Engineer: The target is a bacterial CinA C-terminal domain-containing protein: MSETDFRSLCEKVFAHLAARDLRLVTVESCTGGMICAALTDIAGSSSVIEGGLVTYSNALKNSAAGVPEETLVRYGAVSEETAQAMAEGALCHAADASVAVSVTGIAGPDGGSADKPVGTVCFGLAIFPGKAISERHIFSGDRAAVRNATVRHALEMVLKV

The starting minibinder is: MEEVKRYVREQIAKIKNPLILESFKKKAEALFKMHEENPGMTEGELMRLAKDLWFYFAKNARL

Where do they meet?

Analyst: Every structure and effect here comes from a prediction model, with no binding measured. The binder's second and third helices lie against the target helix bearing E88, C92 and H93, the loop from A94 to A97, and another loop bearing F128 and P129. The starting design is the current lead until a variant beats it; only then are replacements carried forward.

Engineer: Does K59R impair binding to the target?

Analyst: No, predicted binding is left intact. Arginine keeps the positive charge at this third-helix position, and with it the salt bridge to target E88.

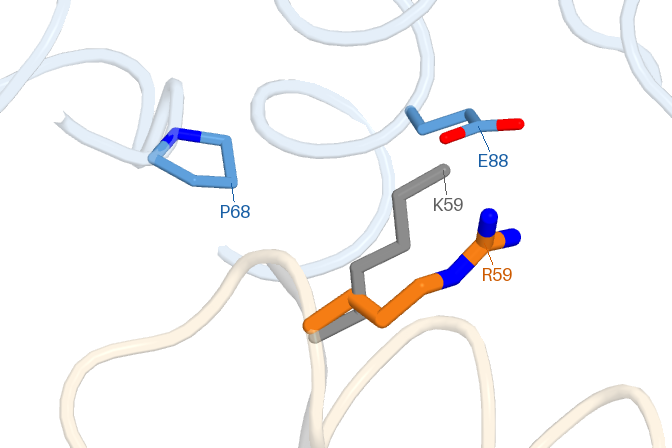
K59R near target P68 and E88, with the old side chain gray, the new one orange and target residues blue. In every panel, a dashed line is a polar contact in that particular model; the text goes by what most predictions agree on, which may be fewer bonds.

Engineer: Does S23E+F57I hurt binding?

Analyst: Yes, it badly hurts predicted binding. In the current lead, binder S23 hydrogen-bonds to the backbone of target C92, and binder F57 rests against that cysteine. The variant has no reliable placement, and neither replacement can be blamed alone.

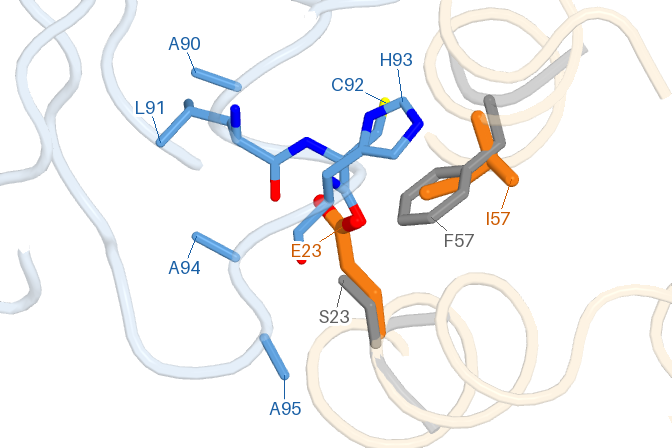
S23E+F57I overlaid on the earlier pose, near target C92, H93 and A95.

Engineer: Does K27L weaken or strengthen the grip?

Analyst: It greatly weakens the modelled grip. From the second helix, binder K27 lies against target F128 and hydrogen-bonds to the target backbone at L91, A94, A95 and A97. Leucine's side chain cannot donate such bonds, which probably explains why no convincing complex emerges.

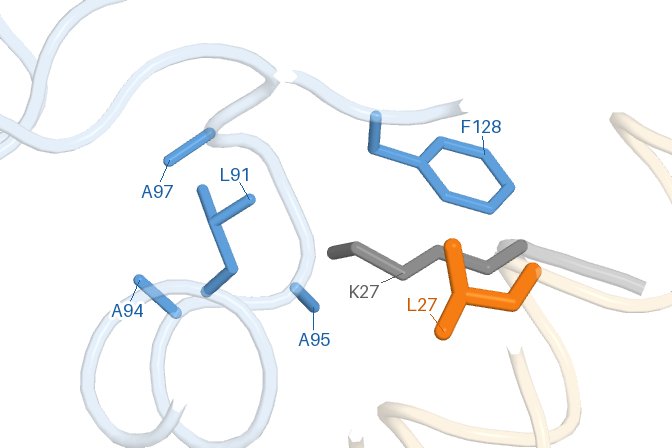
K27L overlaid on the earlier pose, near target L91, A94, A95, A97 and F128.

Engineer: Identify the impact of L31F on binding strength.

Analyst: Predicted strength decreases. Binder L31 sits against target F128, whereas phenylalanine finds no stable contact, and the salt bridge to target E88 also disappears. The ring may be too bulky here.

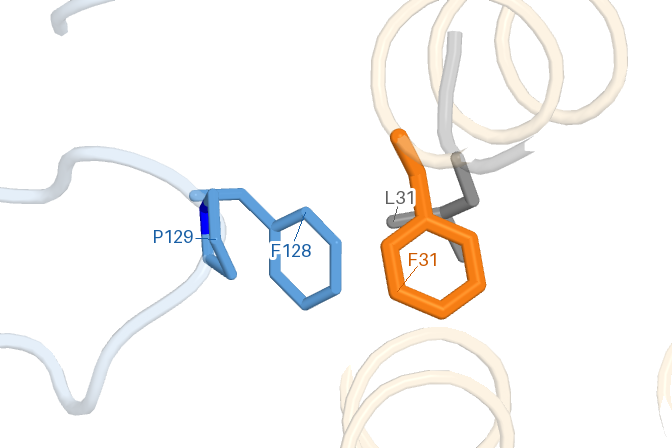
L31F beside target F128 and P129.

Engineer: If S23M were built, would it beat the current lead?

Analyst: Probably not; it is predicted to fall short. Methionine touches target H93 and A95 but gives up serine's hydrogen bond. Binder K27 also loses its bonds to target L91 and A94, suggesting that a long neighbor disturbs it.

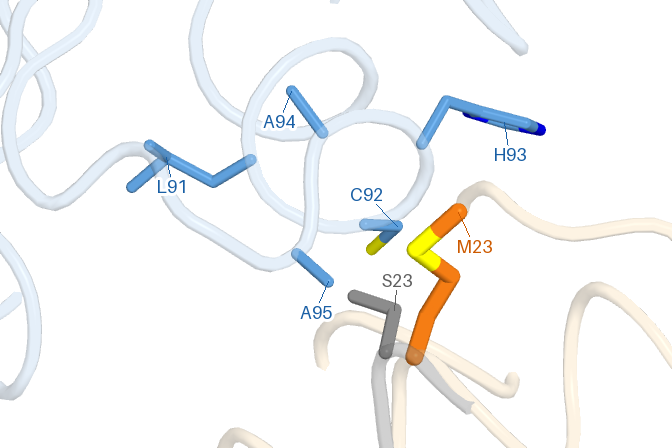
S23M beside target C92, H93 and A95.

Engineer: Is binding impaired by M34L?

Analyst: No, it's preserved in the prediction. Binder M34, on the second helix, leans on target P129, which the shorter leucine only grazes. That contact appears dispensable.

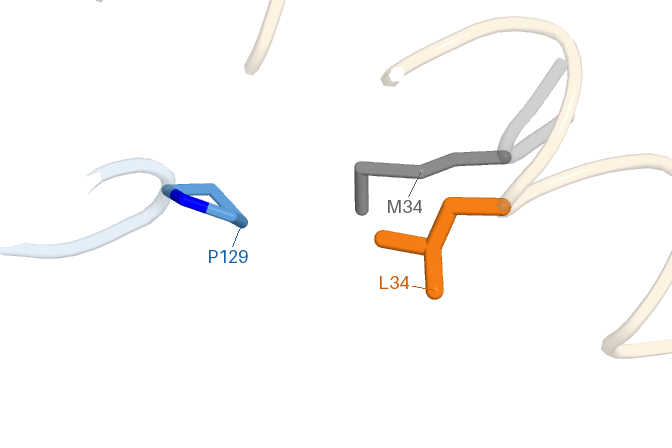
M34L beside target P129.

Engineer: Does K27Q impair binding?

Analyst: Yes, predicted binding is impaired. Glutamine still meets target F128 but makes none of lysine's bonds to the target backbone. Polarity alone seems insufficient without lysine's reach and charged tip.

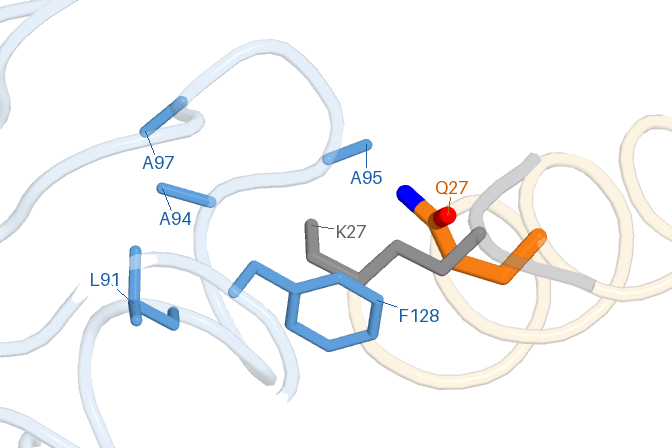
K27Q with target L91, A94, A95, A97 and F128.

Engineer: Does S23V hurt binding?

Analyst: No, computed binding is essentially unchanged. Valine trades serine's hydrogen bond for packing against target C92, H93 and A95, while binder K27 keeps its bonds. A compact side chain apparently suffices.

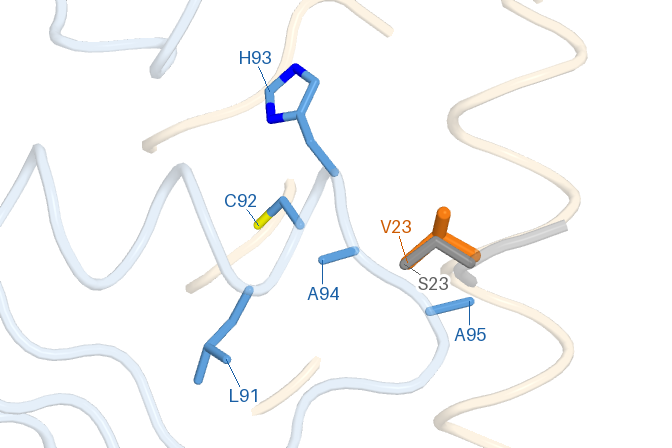
S23V beside target C92, H93 and A95.

Engineer: Does S23W+N60H weaken or strengthen the grip?

Analyst: Neither; the predicted grip is about the same. Tryptophan, like methionine, meets target H93 and A95 while binder K27 loses its bonds to target L91 and A94. On the third helix, where asparagine merely touches target E88, histidine hydrogen-bonds to it and to the backbone of target G66. A loss and a gain may cancel, but this round cannot separate them.

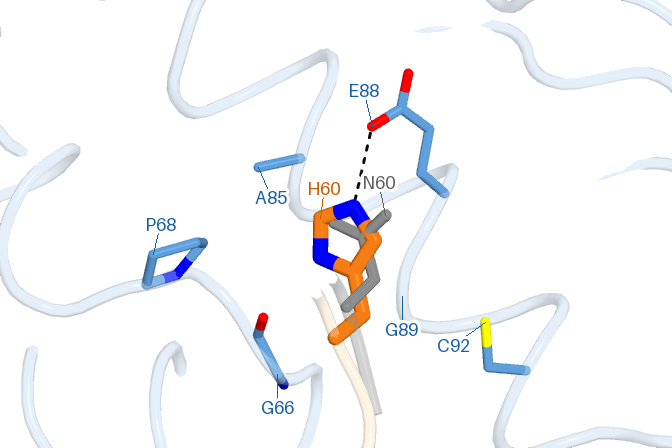
N60H among target G66, A85, E88 and G89.

Engineer: Identify the impact of I20R+K59Y.

Analyst: Predicted binding strength falls sharply. The pair removes both the isoleucine resting on target H93 and the lysine paired with target E88. With no trustworthy pose for the variant, the cause stays unresolved.

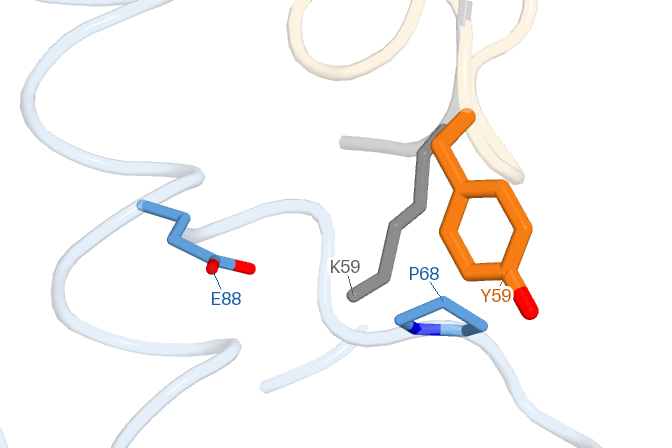
K59Y overlaid on the earlier pose, near target P68 and E88.

Engineer: Would K59T, if built, beat the current lead?

Analyst: Probably not; they're predicted to be even. Threonine loses the salt bridge to target E88 and only brushes target G66 and P68, so that bridge seems to contribute little.

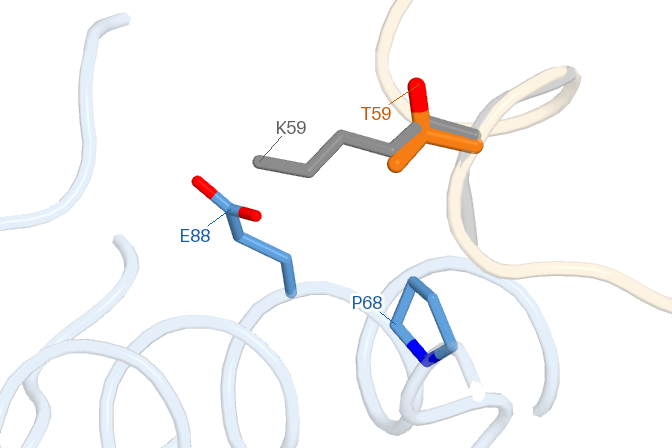
K59T near target P68 and E88.

Engineer: Is binding impaired by S23A+K59F?

Analyst: Yes, severely in the prediction, which cannot place the binder with confidence. Serine's bond to target C92 and lysine's bridge to target E88 are each dispensable in other variants. Both pairs with an aromatic at binder position 59 fare badly, which casts suspicion on the ring without isolating it.

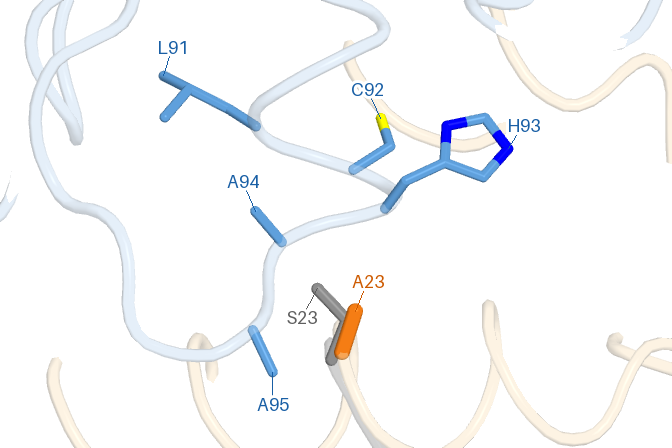
S23A beside target C92, H93 and A95.

Engineer: Does A30W impair binding?

Analyst: No, modelled binding is left intact. This second-helix alanine scarcely reaches target F128, while tryptophan covers target D96, A97, S98 and F128. There is room for the ring, but the contacts don't explain why it brings no gain.

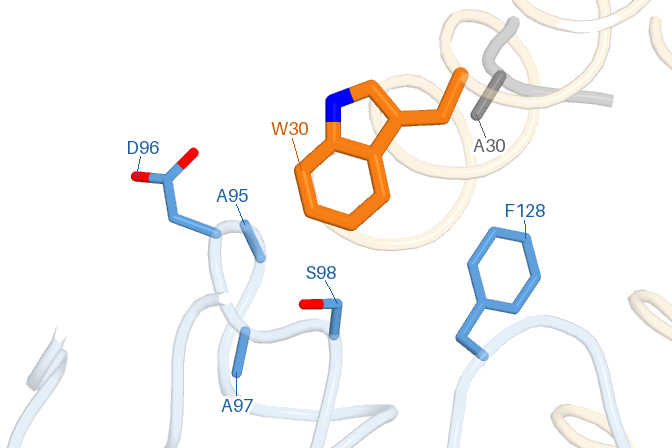
A30W with target D96, A97, S98 and F128.

Engineer: Does Y56R hurt binding?

Analyst: No, it greatly helps predicted binding, and this variant becomes the current lead. Tyrosine, on the third helix, lies against target E88, L91 and C92. Arginine still touches target E88 and C92, adding a salt bridge to the former and hydrogen bonds to the target backbone at I127 and G130. Its long, positive side chain plausibly suits a spot offering both an acid and backbone oxygens. Binder D52 also gains a salt bridge to target K131, while binder K59 loses its own to target E88.

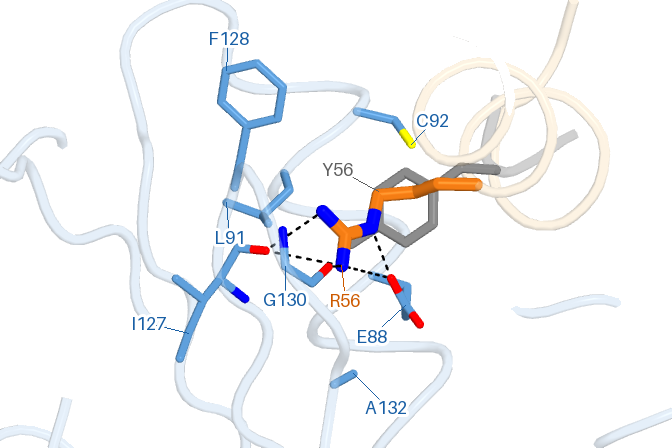
Y56R among target E88, C92, I127 and G130.

Engineer: With Y56R in place, does N60M+A61G weaken or strengthen the grip?

Analyst: Neither; the computed grip is essentially unchanged. Methionine exchanges asparagine's contact with target E88 for target G66, G89, C92 and H93, while glycine loses alanine's contact with target C92. The broader packing yields no net advantage.

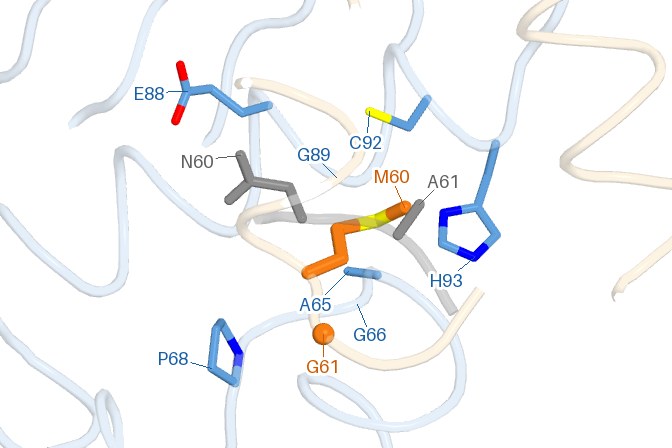
N60M+A61G near target G66, E88, G89, C92 and H93.

Engineer: Identify the impact of A61G alone.

Analyst: Predicted binding strength is unaffected. Just past the third helix, alanine rests on target C92, whereas glycine only skims target C92 and H93. The methyl group seems unimportant.

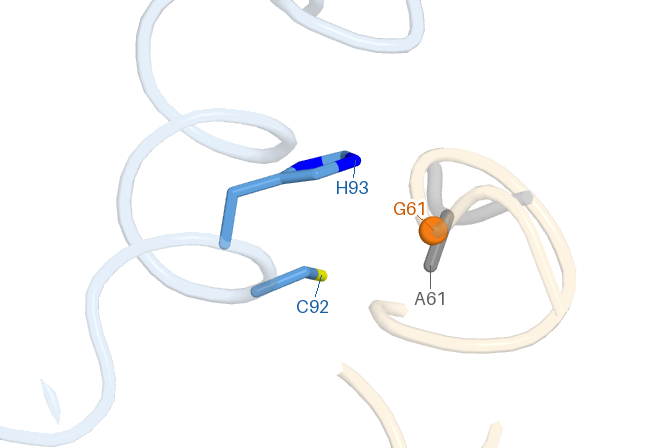
A61G beside target C92 and H93.

Engineer: Assuming L31V+N60I were built, would it beat the current lead?

Analyst: Probably not; expect a tie. Valine preserves leucine's contact with target F128, and isoleucine reaches target G66 and C92 as well as E88. Binder D52 loses its bridge to target K131, possibly offsetting the added packing.

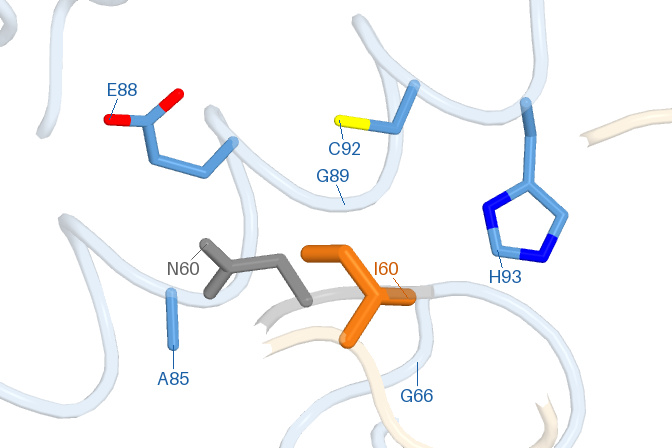
N60I near target G66, E88 and C92.

Engineer: Is binding impaired by I20V+L53I?

Analyst: Yes, predicted binding is heavily impaired. Binder V20 still meets target H93, and binder I53 still meets target F128. Elsewhere, binder L31, D52 and R56 lose contact with target F128, K131 and C92, respectively. Altered side-chain shapes may shift how the helices sit, though the contacts hardly explain so large a drop, and neither replacement is isolated.

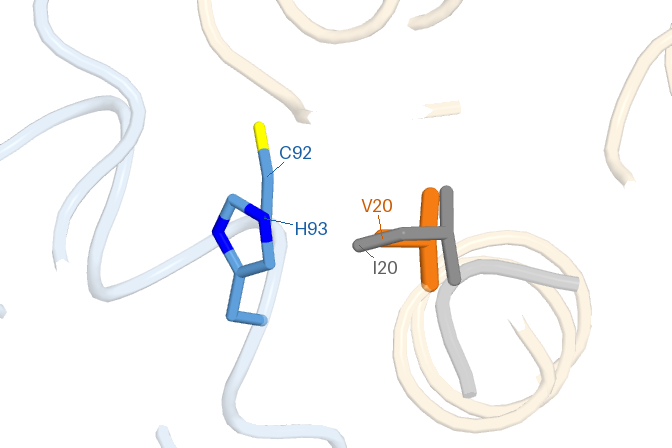
I20V beside target C92 and H93.

Engineer: Does Q11R+N60H impair binding?

Analyst: No, it improves predicted binding, and both replacements join the current lead. Binder position 11, on the first helix, makes no lasting target contact before or after. Where asparagine only touches target E88, histidine nestles among target P68, A85, E88 and G89, hydrogen-bonding to that glutamate and the backbone of target G66. Histidine is therefore the likelier contributor, although no round tests it alone.

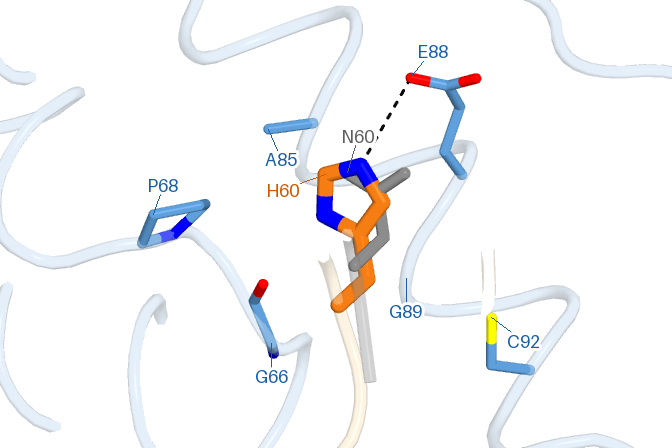
N60H among target G66, P68, A85, E88 and G89.

Engineer: Which design is best overall?

Analyst: Q11R+Y56R+N60H, which has a confidently modelled interface and is predicted to bind far better than the start: MEEVKRYVRERIAKIKNPLILESFKKKAEALFKMHEENPGMTEGELMRLAKDLWFRFAKHARL

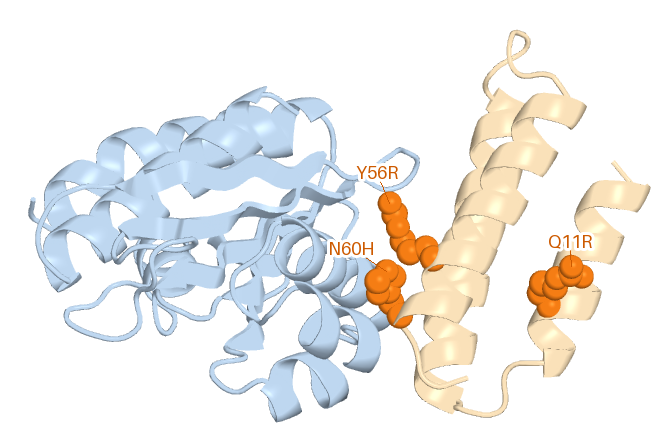
The final complex, with the target pale blue, the binder pale orange and the side chains of Q11R+Y56R+N60H as orange spheres.

Engineer: What does this target want from a binder?

Analyst: The predictions favor side chains that hydrogen-bond to its exposed backbone. Binder position 27 wants lysine, for the target stretch from L91 to A97. Position 56 wants arginine, linking target E88 to the I127 and G130 backbone. Histidine at 60 probably helps by joining target G66 and E88.

Around these, they favor keeping binder I20, L53 and F57 against target H93, F128 and C92, respectively, though that evidence comes from paired replacements. Binder position 23 suits compact serine or valine, and 31 an aliphatic side chain, while 30, 34 and 61 tolerate the changes tried.

They argue against leucine or glutamine at 27, methionine at 23, phenylalanine at 31 and, less certainly, aromatics at 59. Extra packing alone brings no predicted gain; the improvements come with new hydrogen bonds while binder K27 keeps its own.